Tuning a nanobody against a bacterial PIN domain protein

The target is a bacterial PIN domain protein: MKVLVDTNIVLDLLTDRLPFSKAARKIFATAEQWKMDLFITASSVTDIFYIVRKHTDRKKAEEILVQLLDIVKIIEVTGKDIKKALTLDFNDFEDALQARCAKKRKLDFIITRNKKDFAKSSIKAISPDELLKKLA

The starting nanobody, numbered sequentially rather than by an antibody scheme: EVQLAESGGGLVEPGGSLRLSCAASGRTVSIIKMGWGRQAPGKQRELVATIIIGDITTYVDSVKGRFTISRDNAKNTVYLQMNSLKPEDTAVYYCNALERTGVGSKRESWGQGTQVTVSS

Backbone model:
Amino acid sequence: MKVLVDTNIVLDLLTDRLPFSKAARKIFATAEQWKMDLFITASSVTDIFYIVRKHTDRKKAEEILVQLLDIVKIIEVTGKDIKKALTLDFNDFEDALQARCAKKRKLDFIITRNKKDFAKSSIKAISPDELLKKLA
Amino acid sequence: EVQLAESGGGLVEPGGSLRLSCAASGRTVSIIKMGWGRQAPGKQRELVATIIIGDITTYVDSVKGRFTISRDNAKNTVYLQMNSLKPEDTAVYYCNALERTGVGSKRESWGQGTQVTVSS
Repeated sequence: MKVLVDTNIVLDLLTDRLPFSKAARKIFATAEQWKMDLFITASSVTDIFYIVRKHTDRKKAEEILVQLLDIVKIIEVTGKDIKKALTLDFNDFEDALQARCAKKRKLDFIITRNKKDFAKSSIKAISPDELLKKLA
Repeated sequence: EVQLAESGGGLVEPGGSLRLSCAASGRTVSIIKMGWGRQAPGKQRELVATIIIGDITTYVDSVKGRFTISRDNAKNTVYLQMNSLKPEDTAVYYCNALERTGVGSKRESWGQGTQVTVSS
């Protein structure tokens, strides 16, 4: 199973955002056990670095990225991906870009707490809890 | 290069508790996983607990519910809380670190070990 993880799910894990961090921990544990492939976009990586650095420092943010990228795979973001995402009728450009990248890589699902934000995605969006039920 | 220093071993009665500590030093930025292994007399070394980013932990079945791995991210230190100790837990306990050394390259490091003895 190959899934795109919305940036907010990664932040739930990294910043221990209760109650959401519990489900995020379980999802990332299944990927560490090689039972599922997790993907994030290259643009999500930079967003995560910015947020983590703002709350800590550059060295700690780099350490966190090294550890994260041992568990998740990166989807490249090209100029074509950006141009394509701008043609999608999403309310949020970042969500459109994630959906475009998920489609490009033919992923099975997008994992997000806000399924309605991905209603126009050709790749089905499911919640963390829905994903965990499928893995059970 | 990473250096690992364990402490907290000793002699304890069955049912007792011990807390092991492991301080990592050196080039710790490359560490992607830490854990604890043990080697009983006449047996092969086995990993018993691991911890990664987000405090995601794994345990072998023989210690689940009795042992808890945790870490202090600020100090590059991991702990193993061992409760309800049994004679079969008697072993030298080693701190373990996995480092990313390059694209697709990893290095495993072990400490010198600390003796845990559980005897009636």

Every structure and every effect on binding here comes from computation, not from an experiment.

The first mutant pairs I56G in the binder's CDR2 with R100M in CDR3. The starting design has no reliable placement on the target, so neither old residue has contacts to report. When you put these replacements into the binder, predicted affinity falls. The placement stays uncertain, leaving the cause open.

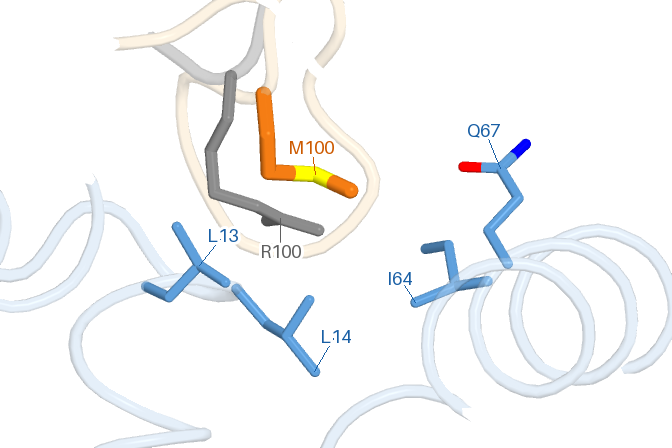
R100M near target L13, L14, I64 and Q67, with the old binder laid onto the new pose, the old side chain gray, the new one orange and target residues blue. Throughout, dashed lines are the polar contacts of just the one model drawn; only those that persist from model to model count as bonds in the text.

G54Y and T58H put aromatic rings at two small CDR2 positions with no established partners. When introduced into the starting binder, they are predicted to impair binding. No trustworthy pose emerges. Added bulk may be the trouble, but I can't assign it to either position.

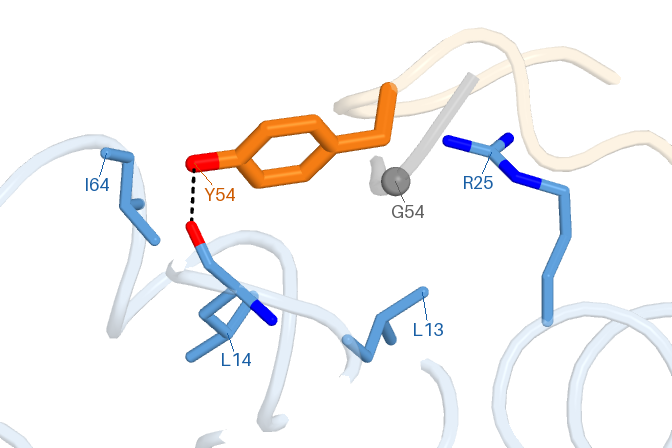
G54Y with target L13, L14, R25 and I64.

I52L and I56L move the branch point in two CDR2 side chains, again without known contacts. Introduced into the current lead, still the starting design, they produce a loss in modelled binding. The docking remains unclear. Since hydrophobicity hardly changes, shape or backbone preference may matter at one or both sites.

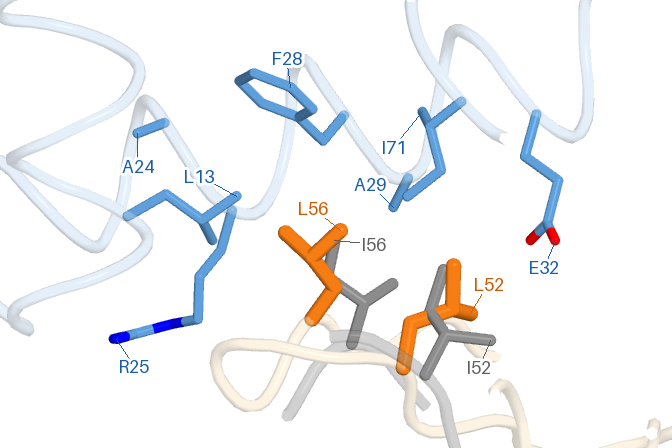
I56L and I52L among target L13, A24, R25, F28, A29, E32 and I71.

I53N trades a CDR2 isoleucine, its partners undefined, for a polar amide of similar size. When you put it into the binder, computed affinity drops. There is no dependable pose to inspect, but this lone replacement suggests that position 53 prefers a nonpolar side chain.

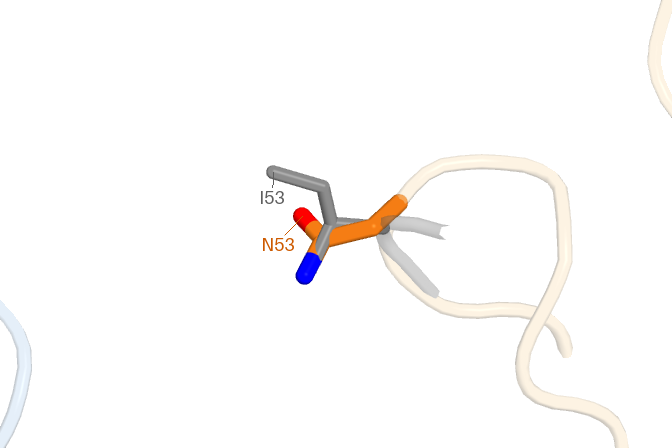
I53N, with the old binder laid onto the new pose and no target residue near enough to draw.

I32K adds a positive charge to CDR1 while K106N removes one from CDR3, and neither old residue has an assignable contact. When introduced into this binder, the pair weakens predicted binding. The mutant is also placed too uncertainly to explain why, and the starting design remains the current lead.

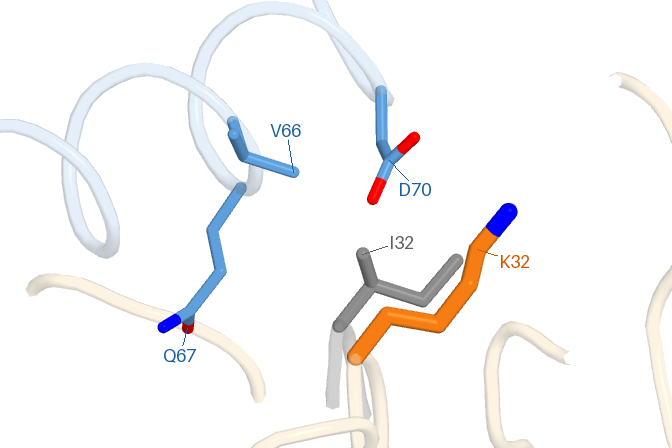
I32K beside target V66, Q67 and D70.

V29S makes a CDR1 residue smaller and polar, and G54A adds a methyl group in CDR2. Introduced into the still unplaced current lead, they produce a gain in predicted binding, and both are carried forward. The nanobody now takes a credible pose against the target's helices. Binder S29 rests against target E63, while binder A54 touches target L13 and makes a backbone hydrogen bond to target R25. Alanine may fill a small space and steady the loop, though this mutant cannot divide the credit.

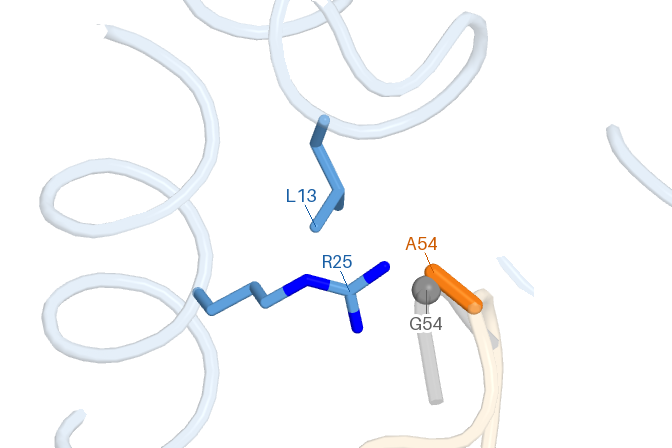
G54A with target L13 and R25.

A54G removes that methyl, which lies against target L13 beside the hydrogen bond to R25, and leaves binder S29 in place. When you put it into the binder, predicted affinity falls. The pose becomes unreliable again, so serine at 29 is not enough by itself. Glycine can make the same backbone bond, which suggests that alanine's value lies in packing or stiffness.

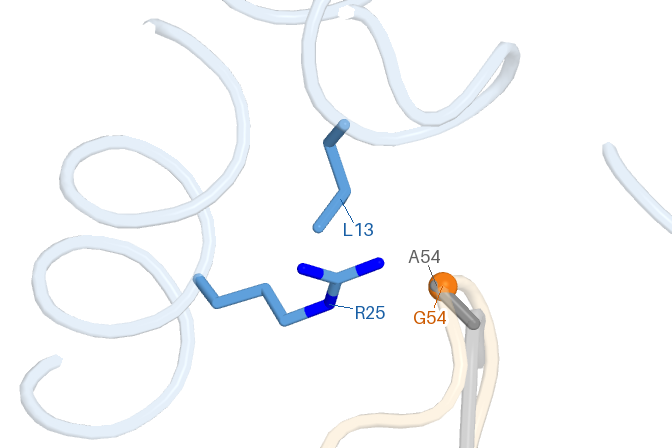
A54G with target L13 and R25.

K33Y and I53E come next. Binder K33 forms a salt bridge with target E32, and binder I53 nestles among target L14, Q67, L68 and I71. When introduced into this binder, the replacements severely impair modelled binding. No convincing pose survives. Losing a charge pair and pushing a carboxylate into a mostly greasy patch could each be costly.

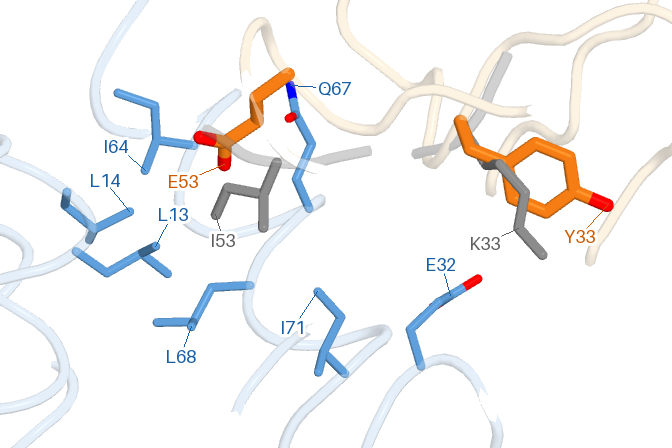
I53E and K33Y laid onto the earlier design's pose, with target L13, L14, E32, I64, Q67, L68 and I71.

Another mutant combines A54G with K106T, changing the alanine that meets target L13 and R25 and the CDR3 lysine that pairs with target D70. Introduced into the current lead, they produce a large loss in predicted binding. New contacts can't be read with any assurance. The drop exceeds that for A54G alone, so the lysine's salt bridge probably contributes.

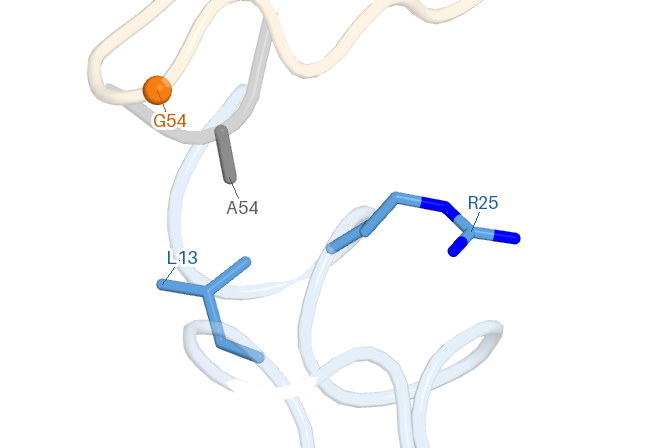
A54G in this double mutant, beside target L13 and R25.

S29V restores valine where serine touches target E63, and A54F sets a ring where alanine meets target L13 and R25. When you put both into the binder, computed affinity falls steeply. The pose is uncertain. I suspect phenylalanine is too big for the site, which would fit the G54Y mutant too, but neither ring is tested alone.

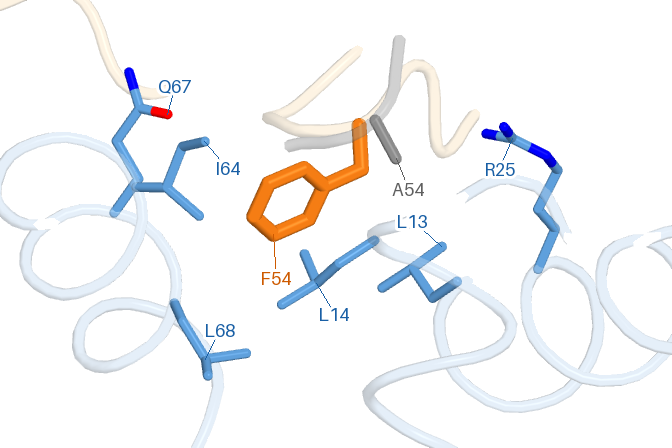
A54F among target L13, L14, R25, I64, Q67 and L68.

I56V shortens a CDR2 side chain that contacts target L13, R25 and A29, while T101V changes a CDR3 residue with no consistent partner. When introduced into this binder, they improve predicted binding, and the mutant becomes the current lead. Binder V56 keeps target R25 and A29 and exchanges L13 for F28, while binder V101 still makes no lasting contact. Elsewhere, binder I53 picks up target I64, and binder S29 eases away from target E63. The shorter side chain may let CDR2 seat more snugly, although an indirect effect of V101 is also possible.

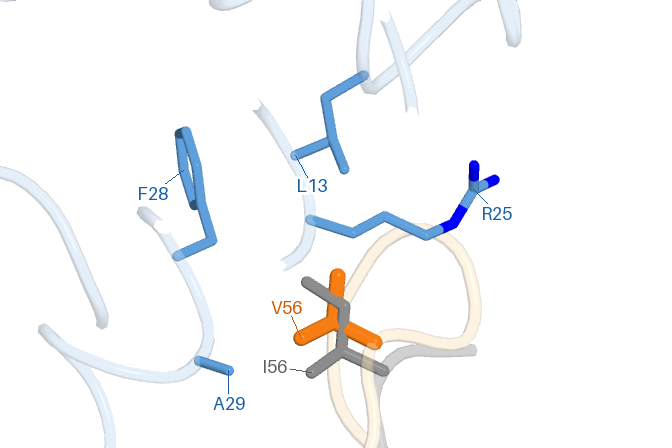
I56V with target L13, R25, F28 and A29.

K33H alters only the CDR1 lysine that pairs with target E32. Introduced into the current lead, it produces a large loss in modelled binding. The binder no longer docks convincingly. Histidine is shorter and mostly uncharged at neutral pH, so the likely need here is a positive charge with enough reach, consistent with the K33Y mutant.

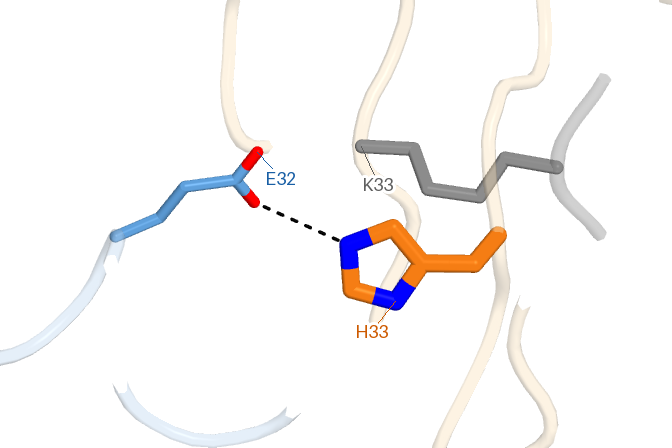
K33H beside target E32.

I53F enlarges the binder residue surrounded by target L14, I64, Q67, L68 and I71. When you put it into the binder, predicted affinity falls sharply. The ring keeps all those partners except I64, but other loops are affected. Binder I32 loses target Q67, binder R100 leaves target V66 for a salt bridge with D70, and binder K106 loses its own bridge to that aspartate. The ring may wedge the nanobody into a poorer fit, so hydrophobicity alone seems insufficient.

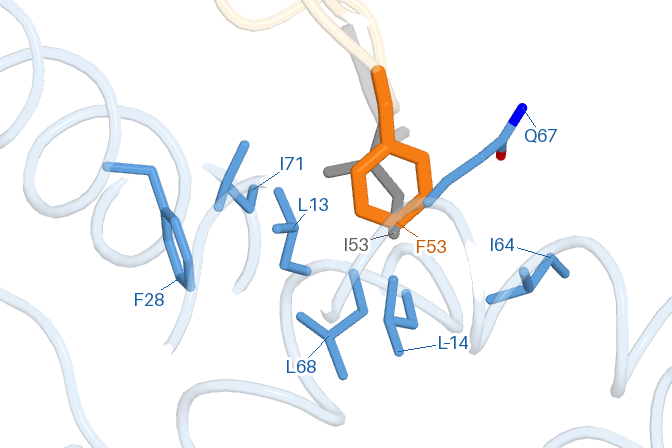
I53F among target L13, L14, F28, I64, Q67, L68 and I71.

I32K is then paired with T58V. Binder I32 lies across target V66, Q67 and D70, and binder T58 sits against target A29, E32 and Q33. When introduced into this binder, the two greatly impair computed binding. No reliable pose remains to show why. Lysine may pack poorly despite the nearby aspartate, in line with the earlier I32K mutant, and valine removes a hydroxyl from fairly polar surroundings.

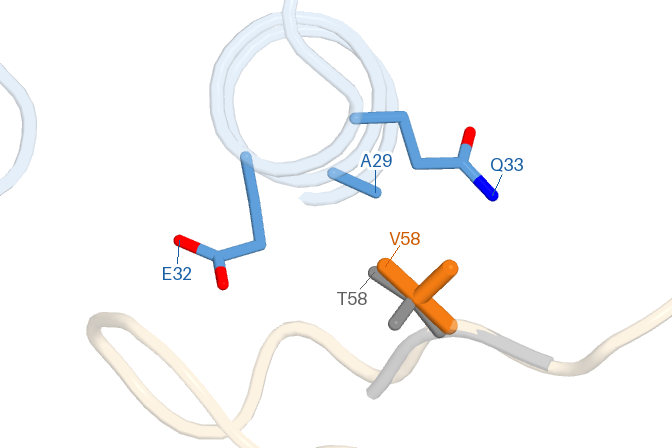
T58V laid onto the earlier design's pose, with target A29, E32 and Q33.

K33R keeps a positive charge on the residue that bridges to target E32, and V101T restores threonine at a position lacking stable contacts. Introduced into the current lead, they produce a loss in predicted binding. The arginine still pairs with target E32. As with I53F, though, binder I32 loses target Q67, and binder R100 leaves target V66 and takes over target D70 from binder K106. The bulkier arginine may shift the fit, or the reversion at 101 may rearrange CDR3.

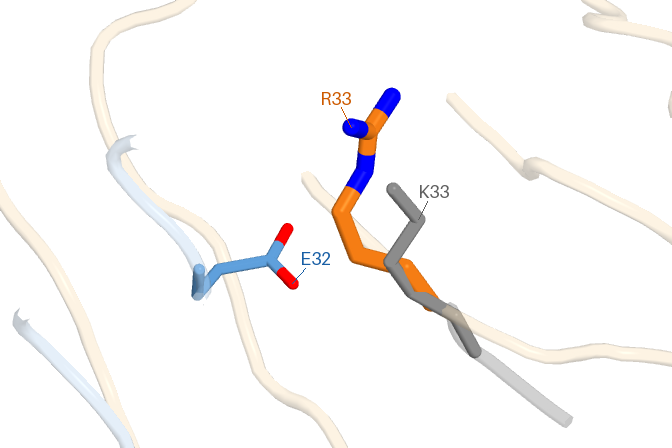
K33R beside target E32.

R100H changes the CDR3 arginine that leans on target V66. When you put it into the binder, predicted affinity rises, making this the current lead. Histidine keeps the contact with target V66, and binder K33 gains a salt bridge to target D70. Perhaps a compact, largely neutral ring supplies the packing without competing for that aspartate. Simply removing the charge may not suffice, though the earlier R100M is hard to judge because it comes with I56G.

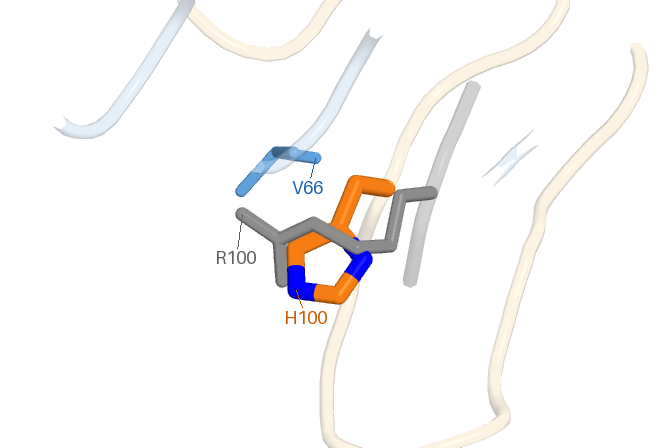
R100H beside target V66.

S29T adds a methyl to a CDR1 serine that now only grazes target E63. When introduced into this binder, it has essentially no effect on predicted binding, so serine stays. Threonine makes the same glancing contact, which suggests a position at the rim of the interface.

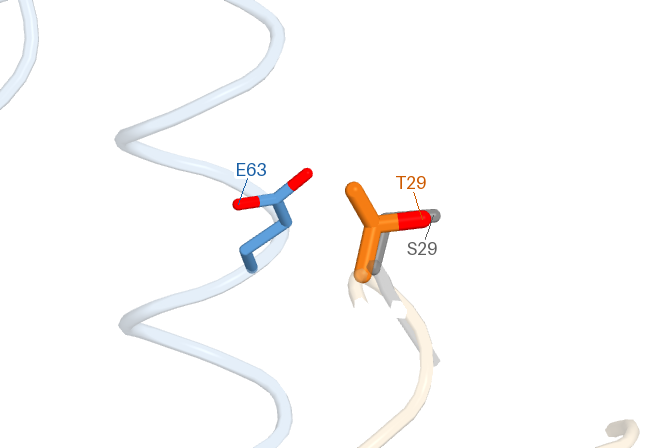
S29T beside target E63.

The best design overall carries V29S, G54A, I56V, R100H and T101V: EVQLAESGGGLVEPGGSLRLSCAASGRTSSIIKMGWGRQAPGKQRELVATIIIADVTTYVDSVKGRFTISRDNAKNTVYLQMNSLKPEDTAVYYCNALEHVGVGSKRESWGQGTQVTVSS

Its predicted binding is far better than that of the starting design, with moderate confidence in the modelled interface.

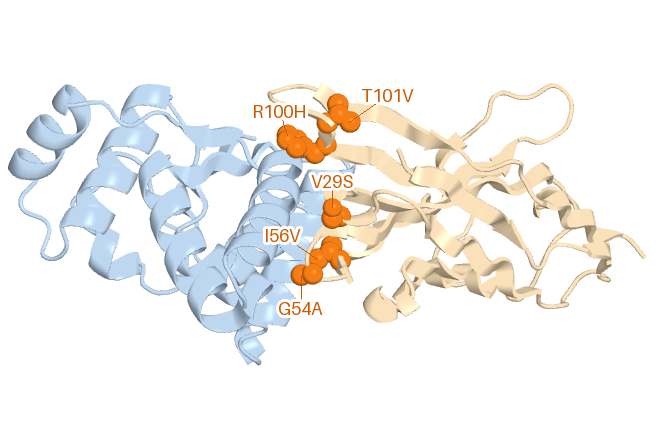
The final complex, with the target pale blue, the binder pale orange and side chains that differ from the start as orange spheres.

For this target, the predictions favor a closely fitted aliphatic CDR2. Binder I53 sits among target L14, Q67, L68 and I71, with binder I52 alongside on target E32 and I71. Alanine at 54 meets target L13 and hydrogen bonds through its backbone to R25, and valine at 56 covers target R25, F28 and A29. At the more polar edge, binder T58 touches target A29, E32 and Q33, and the backbone of binder Y59 bonds to that glutamine.

Around this core, the models favor lysines at binder 33 and 106 for the target's acidic E32 and D70, isoleucine at binder 32 across target V66, Q67 and D70, and histidine over arginine at binder 100. They argue against glycine at 54, polar or aromatic side chains at 53, and losing the charge at 33. Less certainly, because these come only in paired replacements, they also disfavor large rings at 54, lysine at 32 and giving up the lysine at 106.